Substitutions in an antibody Fv against a small secreted protein from leotiomyceta

Target, the small secreted protein: MRHFALIVLPSFIALAQAALPKANEYKSGDCSGDINFPHHSDTLTDVTMDDTSHSVFLAGGEWAGFSQKGSEGCSGDLLGTMKGGCNNLDTDQEQRVACVKFNAFSG

Starting Fv, with the heavy and light chains each numbered sequentially: VH: QVQLVQSGAEVKKPGSSVKVSCKASGGTSSSKYIHWVRQAPGQGLEWIGRINMYKGKANYNQKFKGRATITADKSTSTAYMELSSLRSEDTAVYYCARPNPSSLSALGYWGQGTLVTVSS VL: QIQLTQSPSSLSASVGDRVTITCSASSSNNFIYWYQQKPGKAPKAWIYYVSKLESGVPSRFSGSGSGTDYTLTISSLQPEDFATYYCQQIYDLPATFGGGTKVEIK

Predicted complex (target, then binder):
């Protein structure tokens, strides 16, 4: 912990601004190329994966993957925790990640 | 209508093994998982593990790893849970349960339970 | 592994009482589910994803919470609500249950 400046205590370098939920879809399997569908806001909960998307970049907290999607968001089997950063949606061809659901800000 | 029917009650001696079956029938459940949960008399619920009925891959609670084996027969829609090296504290009702896809995988369908009694 | 601590372990209440049951998670988790269990029967899914009622669950039941602290509330206890209630998380394997809260008639 360090304090700088005259009348202002120096910030703790680790004091990070909470990142907004992000779930940007890509046609590639490795989040390369142009974003297929952008999703980046503080109101994200369910993000359905377009059928042409093959990867998703996840940030802003913890996300869960689901095997199905519908008009009301995620459904089907809860596949488990998604990693931060790039995730290939098709690693399991019989249970593709069809929807990602924001679980919580990192805690 | 989704139904889970389990095998009957068993009385076992310490050191032996038990294999409980769970046959899924009826309905149009799209969930591919069966979970196993146990409950000792007067105690709470304890998750043992789950199996993907289609892929045959299981996940285990580490407490039971090495003693629990969860398998599936897709052709008969039947899951099995085998617990080895039984001890008196393994006396419990053993449940199979299936996630409800419409409820974000809440365990919405439960078998009737199988009482396994381990006594000397 | 995420541990879930329920409080209280048991309570006695009268018909018409407001009942609140708590579930504290060892780490933040929005995938908190609730089950109702009556003696001799399998658990029933009751509330999913913190606050969503399963089909057929009376509106006197509600779930709430965020971060690590979650509650199940019965606004006006009815005779059929005497049961044991369990919280659960299934998001981060192994799935874990709380220790249960037995709601008994006073």
């Amino acid at each position: 912990m360090r304090h700088f400046a005259l009348i202002v205590l120096p910030s703790f370098i680790a004091l990070a601004q909470a990142a907004l939920p992000k779930a940007n879809e890509y046609k590639s399997g490795d989040c390369s190329g142009d974003i297929n569908f952008p999703h980046h806001s503080d109101t994200l909960t369910d993000v359905t994966m377009d059928d042409t998307s093959h990867s998703v970049f996840l940030a802003g907290g913890e996300w869960a993957g689901f095997s199905q999607k519908g008009s009301e968001g995620c459904s089907g089997d809860l596949l488990g925790t998604m990693k931060g950063g790039c995730n290939n949606l098709d690693t399991d061809q019989e249970q593709r990640v069809a929807c990602v659901k924001f679980n919580a800000f990192s805690g | 209508q989704v139904q889970l029917v389990q095998s009957g009650a068993e009385v076992k001696k310490p050191g032996s093994s038990v294999k409980v079956s769970c046959k899924a029938s009826g309905g149009t459940s799209s969930s591919k998982y069966i979970h196993w949960v146990r409950q000792a008399p007067g105690q709470g619920l304890e998750w043992i593990g789950r199996i993907n009925m289609y892929k045959g891959k299981a996940n285990y609670n580490q407490k039971f790893k090495g003693r629990a084996t969860i398998t599936a027969d897709k052709s008969t829609s039947t899951a099995y849970m085998e617990l080895s090296s039984l001890r008196s504290e393994d006396t419990a009702v053993y449940y199979c349960a299936r996630p409800n896809p419409s409820s974000l995988s809440a365990l919405g369908y439960w078998g009737q339970g199988t009482l396994v009694t381990v006594s000397s | 592994q995420i541990q879930l601590t329920q409080s209280p372990s048991s309570l006695s209440a009268s018909v018409g009482d407001r009942v609140t049951i708590t579930c504290s998670a060892s780490s933040s988790n929005n995938f908190i589910y609730w089950y109702q269990q009556k003696p001799g029967k399998a658990p029933k899914a009751w509330i999913y994803y913190v606050s969503k009622l399963e089909s057929g669950v009376p509106s006197r039941f509600s779930g709430s919470g965020s971060g690590t602290d979650y509650t199940l509330t019965i606004s006006s206890l009815q005779p059929e609500d005497f049961a044991t209630y369990y919280c659960q998380q299934i998001y981060d394997l192994p799935a874990t249950f709380g220790g249960g809260t037995k709601v008994e008639i006073k």

The structures and effects described here are all computed predictions, and none has been verified by measurement.

1. Q: With the starting Fv as the template, does heavy S30->L gain or lose predicted affinity for the target? A: It gains predicted affinity and becomes the template, the best design so far, from which the next candidate is made. In CDR-H1, the serine only grazes target Q68 and D77, and the leucine has no lasting contact with the target. Little is given up with the serine, but the contacts do not explain the gain.

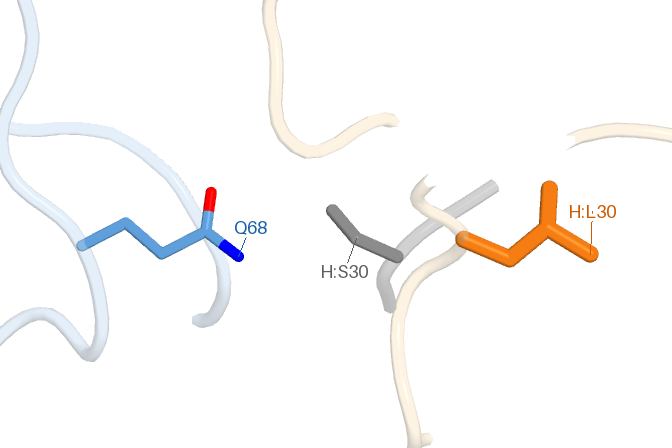
Heavy S30->L near target Q68, with the old side chain in gray, the new one in orange and the target in blue. Dashes in these pictures mark polar contacts in a single prediction; the discussion ignores those that don't recur across predictions.

2. Q: Should I expect light I90->Q to boost binding? A: No, expect a decline, so the template keeps I90. This CDR-L3 isoleucine rests against target L78, which the glutamine hardly reaches. A polar amide is probably a poorer partner for leucine than a branched hydrocarbon is.

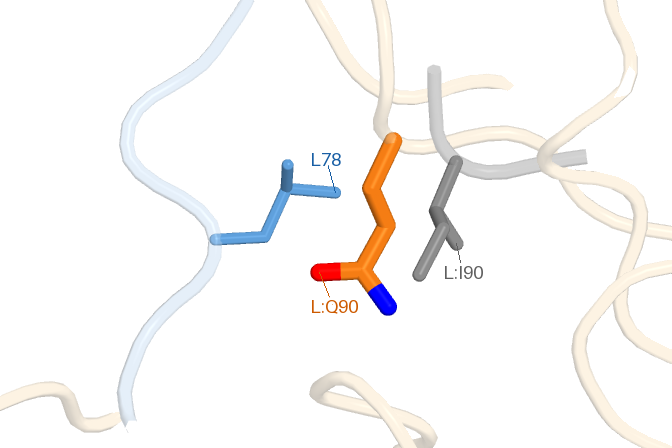
Light I90->Q beside target L78.

3. Q: How is the light N30->Y candidate predicted to bind compared with the template? A: Far more weakly in the model, and the substitution is dropped. In CDR-L1, N30 lies against target N103 and hydrogen-bonds with it through the backbone of each residue. With tyrosine, the Fv cannot be placed reliably on the target, so its contacts are unknown. The large ring may not fit where the loop approaches the target so closely.

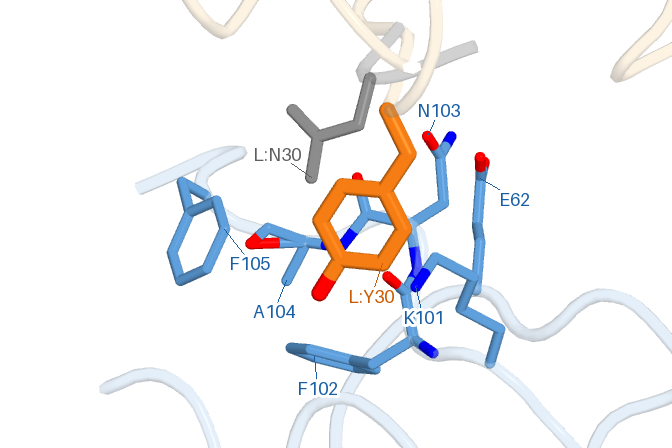
Light N30->Y overlaid on the template's pose, with target E62 and K101 through F105.

4. Q: Does the heavy S31->Q candidate gain or lose predicted affinity? A: It loses a great deal of predicted affinity, and S31 stays. This CDR-H1 serine hydrogen-bonds to target D77, whereas the glutamine candidate has no dependable modelled arrangement. Glutamine can also donate hydrogen bonds, so the likely problem is its length: the site seems to suit a polar group held close to the backbone.

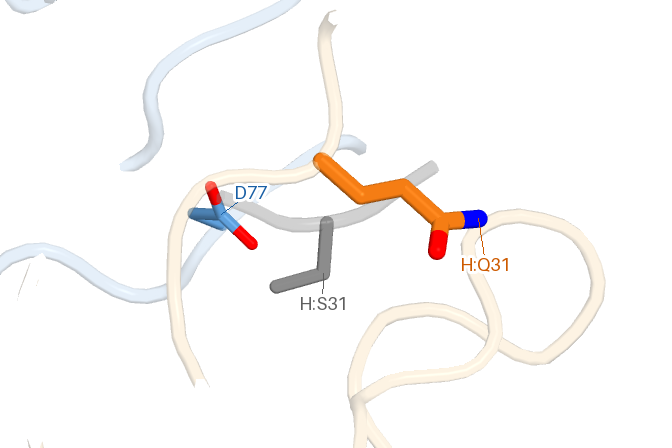
Heavy S31->Q overlaid on the template's pose, with target D77.

5. Q: Should I expect heavy S105->G to boost binding? A: Yes, a boost is predicted, and this candidate becomes the template. The CDR-H3 serine sits against target L78 and hydrogen-bonds to the backbone of target G76 and L78, while glycine merely brushes L78. Elsewhere, heavy Y33 and N52 come to rest on target E94, with N52 also hydrogen-bonding to it, and light N30 gives up its bonds and packing with target N103. Removing the side chain may let the Fv settle into a position worth more than the lost bonds.

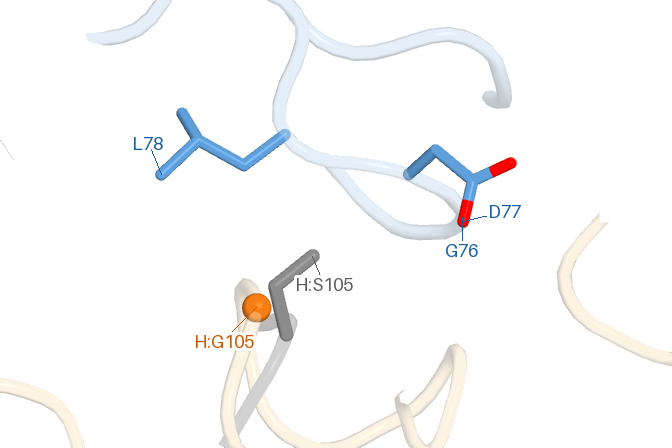
Heavy S105->G with target G76, D77 and L78.

6. Q: How does modelled binding of the light Y91->L candidate compare with the template's? A: It is predicted to be much tighter, and L91 joins the template. The CDR-L3 tyrosine only skims target E62, G80 and T81, whereas leucine nestles against target L78 and G80. In addition, heavy L104 gains packing against target K101, and light N29 gains hydrogen bonds to target T81 and N103. The smaller nonpolar side chain probably fits this surface better and lets neighboring loops close in.

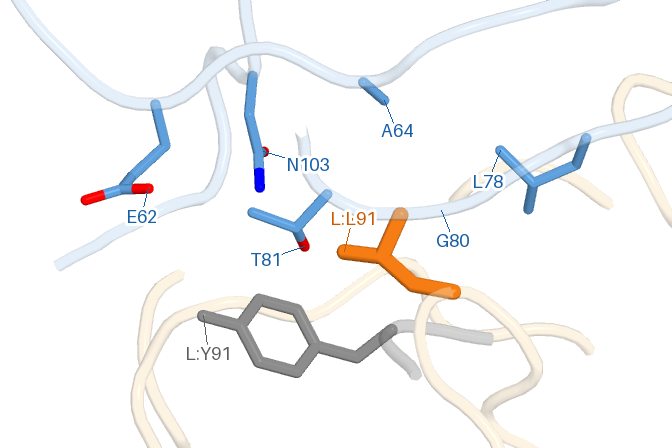
Light Y91->L among target E62, A64, L78, G80, T81 and N103.

7. Q: Does the light Y33->R candidate gain or lose predicted affinity? A: It loses predicted affinity, so the template is unchanged. Either residue at this CDR-L1 position makes only marginal contact with target L78, but with arginine, light N29 loses its hydrogen bonds to target T81 and N103. The cost may be indirect, with the tyrosine ring supporting a loop shape that a flexible, charged side chain does not.

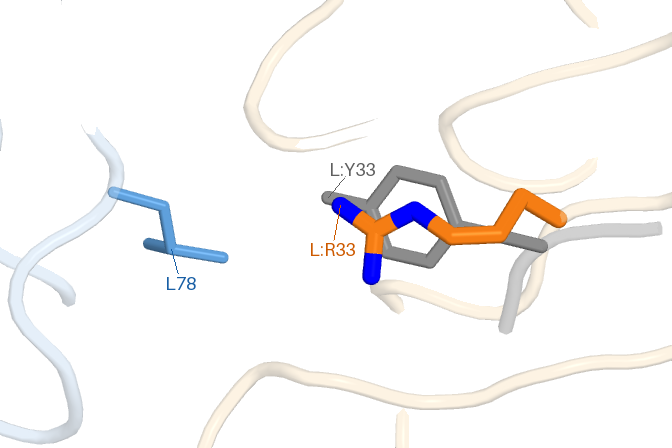
Light Y33->R near target L78.

8. Q: Should I expect light V50->A to boost binding? A: No, expect essentially no change, and V50 remains. Both valine and alanine in CDR-L2 lie against target F105, and in the candidate light Y70 also meets that ring. The added contact may offset the smaller side chain, or a methyl group may simply be enough here.

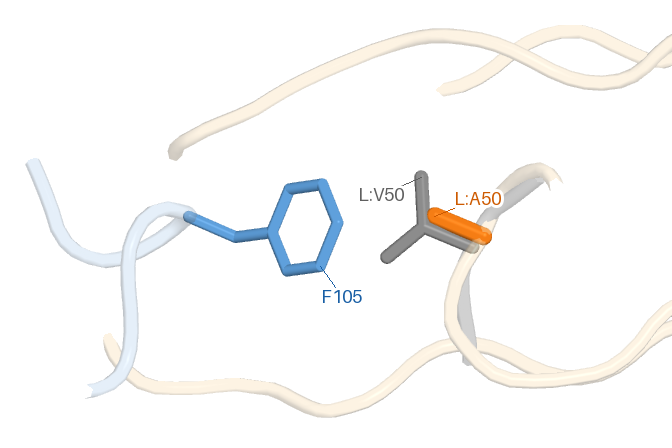
Light V50->A beside target F105.

9. Q: How is the heavy K32->Y candidate predicted to bind compared with the template? A: About equally well in the model, so K32 stays. Both CDR-H1 residues lean on target Q95 and hydrogen-bond to target D77 through their own backbone. Heavy K57 gains a salt bridge to target E94, and light N30 a backbone hydrogen bond to target N103, while heavy N52 lets go of E94 and heavy L104 of target K101. These shifts appear to cancel out.

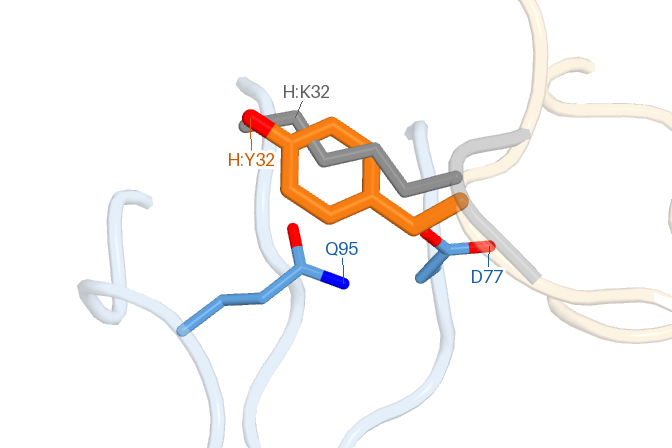
Heavy K32->Y with target D77 and Q95.

10. Q: Does the light N30->L candidate gain or lose predicted affinity? A: Neither; predicted affinity is about the same, and N30 is retained. In this template, asparagine has only glancing contact with target N103 and F105, as does leucine, so the amide seems dispensable. That fits bulk as the trouble with tyrosine in candidate 3, although that substitution is made on a different template.

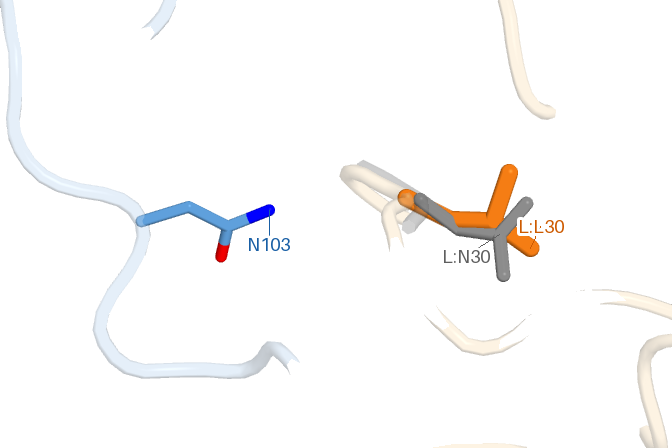
Light N30->L near target N103.

11. Q: Should I expect heavy K32->R to boost binding? A: No, expect no real change, and the template keeps its lysine. Arginine preserves the positive charge, the backbone hydrogen bond to target D77 and the packing against target Q95. Its broader charged tip finds no new partner, which probably explains the even result.

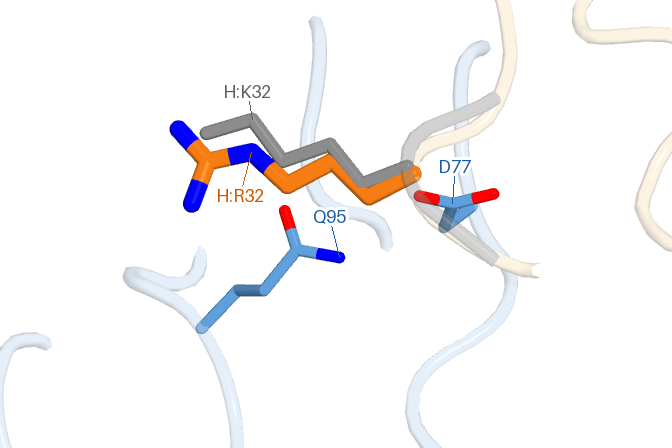
Heavy K32->R with target D77 and Q95.

12. Q: How does modelled binding of the light F31->S candidate compare with the template's? A: It is predicted to be weaker, and F31 stays. The CDR-L1 ring covers target A64, L78 and N103, whereas serine scarcely reaches N103. Light N29 also loses its hydrogen bonds to target T81 and N103, and light D92 its bond to the T81 backbone. The ring likely both buries nonpolar surface and steadies the polar contacts nearby.

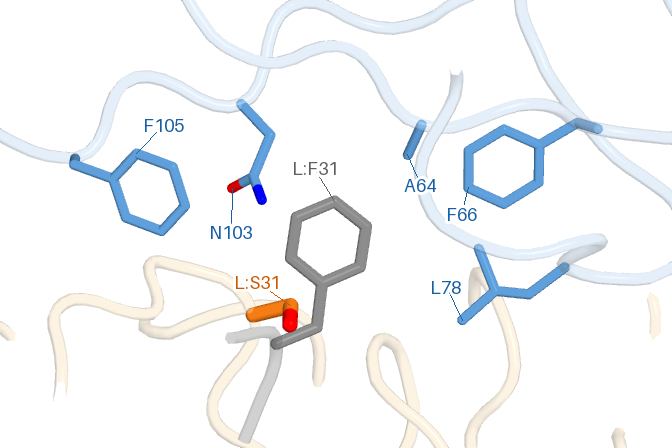
Light F31->S among target A64, F66, L78, N103 and F105.

13. Q: Does the heavy K32->S candidate gain or lose predicted affinity? A: Neither; computed affinity barely moves, and the substitution is not carried forward. Serine keeps the backbone bond to target D77 and trades packing against target Q95 for a side-chain hydrogen bond to D77. Light N30 gains a backbone bond to target N103. Since lysine, tyrosine, arginine and serine all fare alike, the backbone probably matters most at this position.

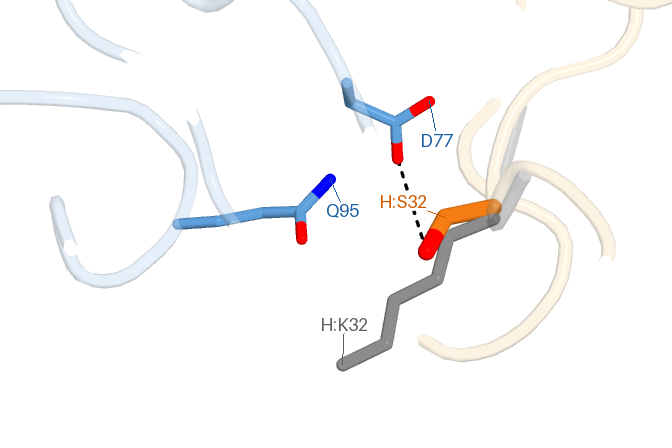
Heavy K32->S with target D77 and Q95.

14. Q: Should I expect heavy R50->Y to boost binding? A: No, expect a steep decline, so R50 is retained. The CDR-H2 arginine only grazes target L78 and E94, and tyrosine makes no stable contact. The larger change is at heavy Y33, which loses its packing against E94 and its hydrogen bonds to target E94 and Q95. Arginine may hold that neighbor in place and complement the negative charge of E94, whereas another ring may crowd it.

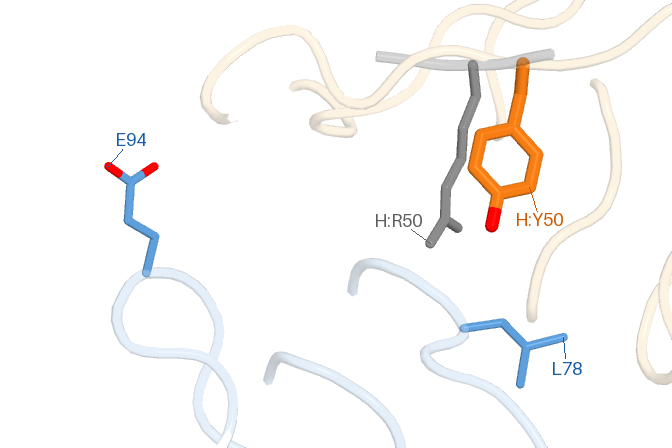
Heavy R50->Y with target L78 and E94.

15. Q: How is the heavy P101->A candidate predicted to bind compared with the template? A: It is expected to bind much as the template does, and P101 stays. Both CDR-H3 residues rest on target G76 and share a backbone-to-backbone hydrogen bond with it, so the proline ring appears unnecessary. Light N30 adds a backbone bond to target N103 and light F31 adds packing against target K101, without evident benefit.

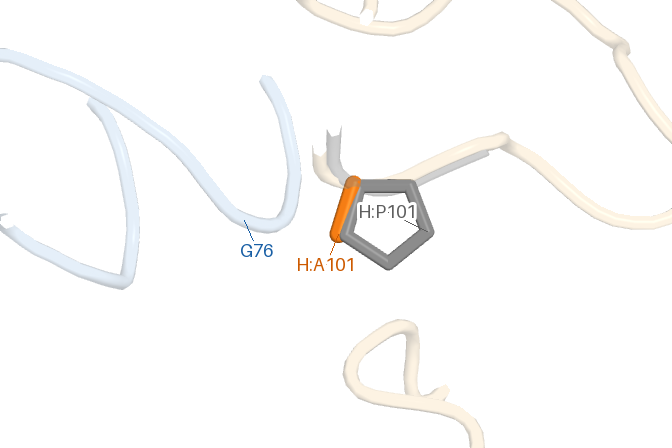
Heavy P101->A beside target G76.

The best design overall is candidate 6, which carries heavy S30->L, heavy S105->G and light Y91->L and is predicted to bind far more tightly than the starting Fv.

Its sequence: VH: QVQLVQSGAEVKKPGSSVKVSCKASGGTSLSKYIHWVRQAPGQGLEWIGRINMYKGKANYNQKFKGRATITADKSTSTAYMELSSLRSEDTAVYYCARPNPSSLGALGYWGQGTLVTVSS VL: QIQLTQSPSSLSASVGDRVTITCSASSSNNFIYWYQQKPGKAPKAWIYYVSKLESGVPSRFSGSGSGTDYTLTISSLQPEDFATYYCQQILDLPATFGGGTKVEIK

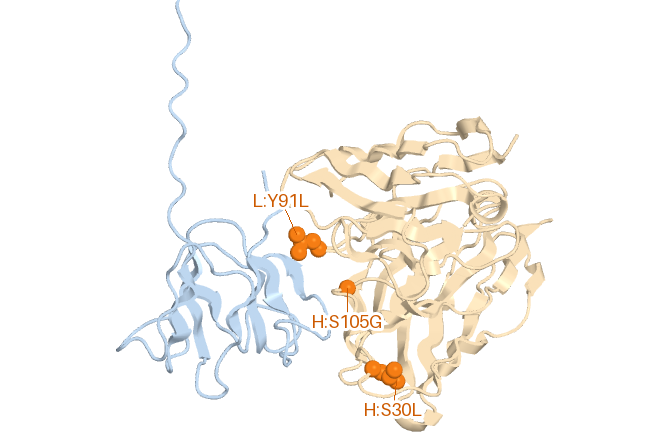
The whole final complex, with the target in pale blue, the Fv in pale orange and the side chains that differ from the start as orange spheres.

Around target A64, L78 and G80, the predictions favor nonpolar side chains of suitable size: an aromatic ring at light 31, isoleucine at light 90 and, above all, leucine over tyrosine at light 91. They prefer glycine to serine at nearby heavy 105, and also leucine to serine at heavy 30, though no contact shows why. Hydrogen bonds from light N29 to target T81 and N103, and from light D92 to T81, border the nonpolar patch.

At target D77, E94 and Q95, the predictions favor a short hydrogen-bond donor at heavy 31 and arginine at heavy 50, which seems to support heavy Y33. Heavy Y33, N52 and K55 engage E94, heavy L104 lies against target F66 and K101, and light Y49 against target K101 and F105, but no candidate tests these Fv positions. Heavy 32 and 101, which bond through their backbones, tolerate the substitutions tried, as does light 50.

The predictions argue most strongly against a longer side chain at heavy 31 and against tyrosine at light 30 or heavy 50. They also disfavor polar replacements at light 31 and 90 and arginine at light 33. A residue with little direct contact is not necessarily free to change, because its neighbors' contacts may depend on it.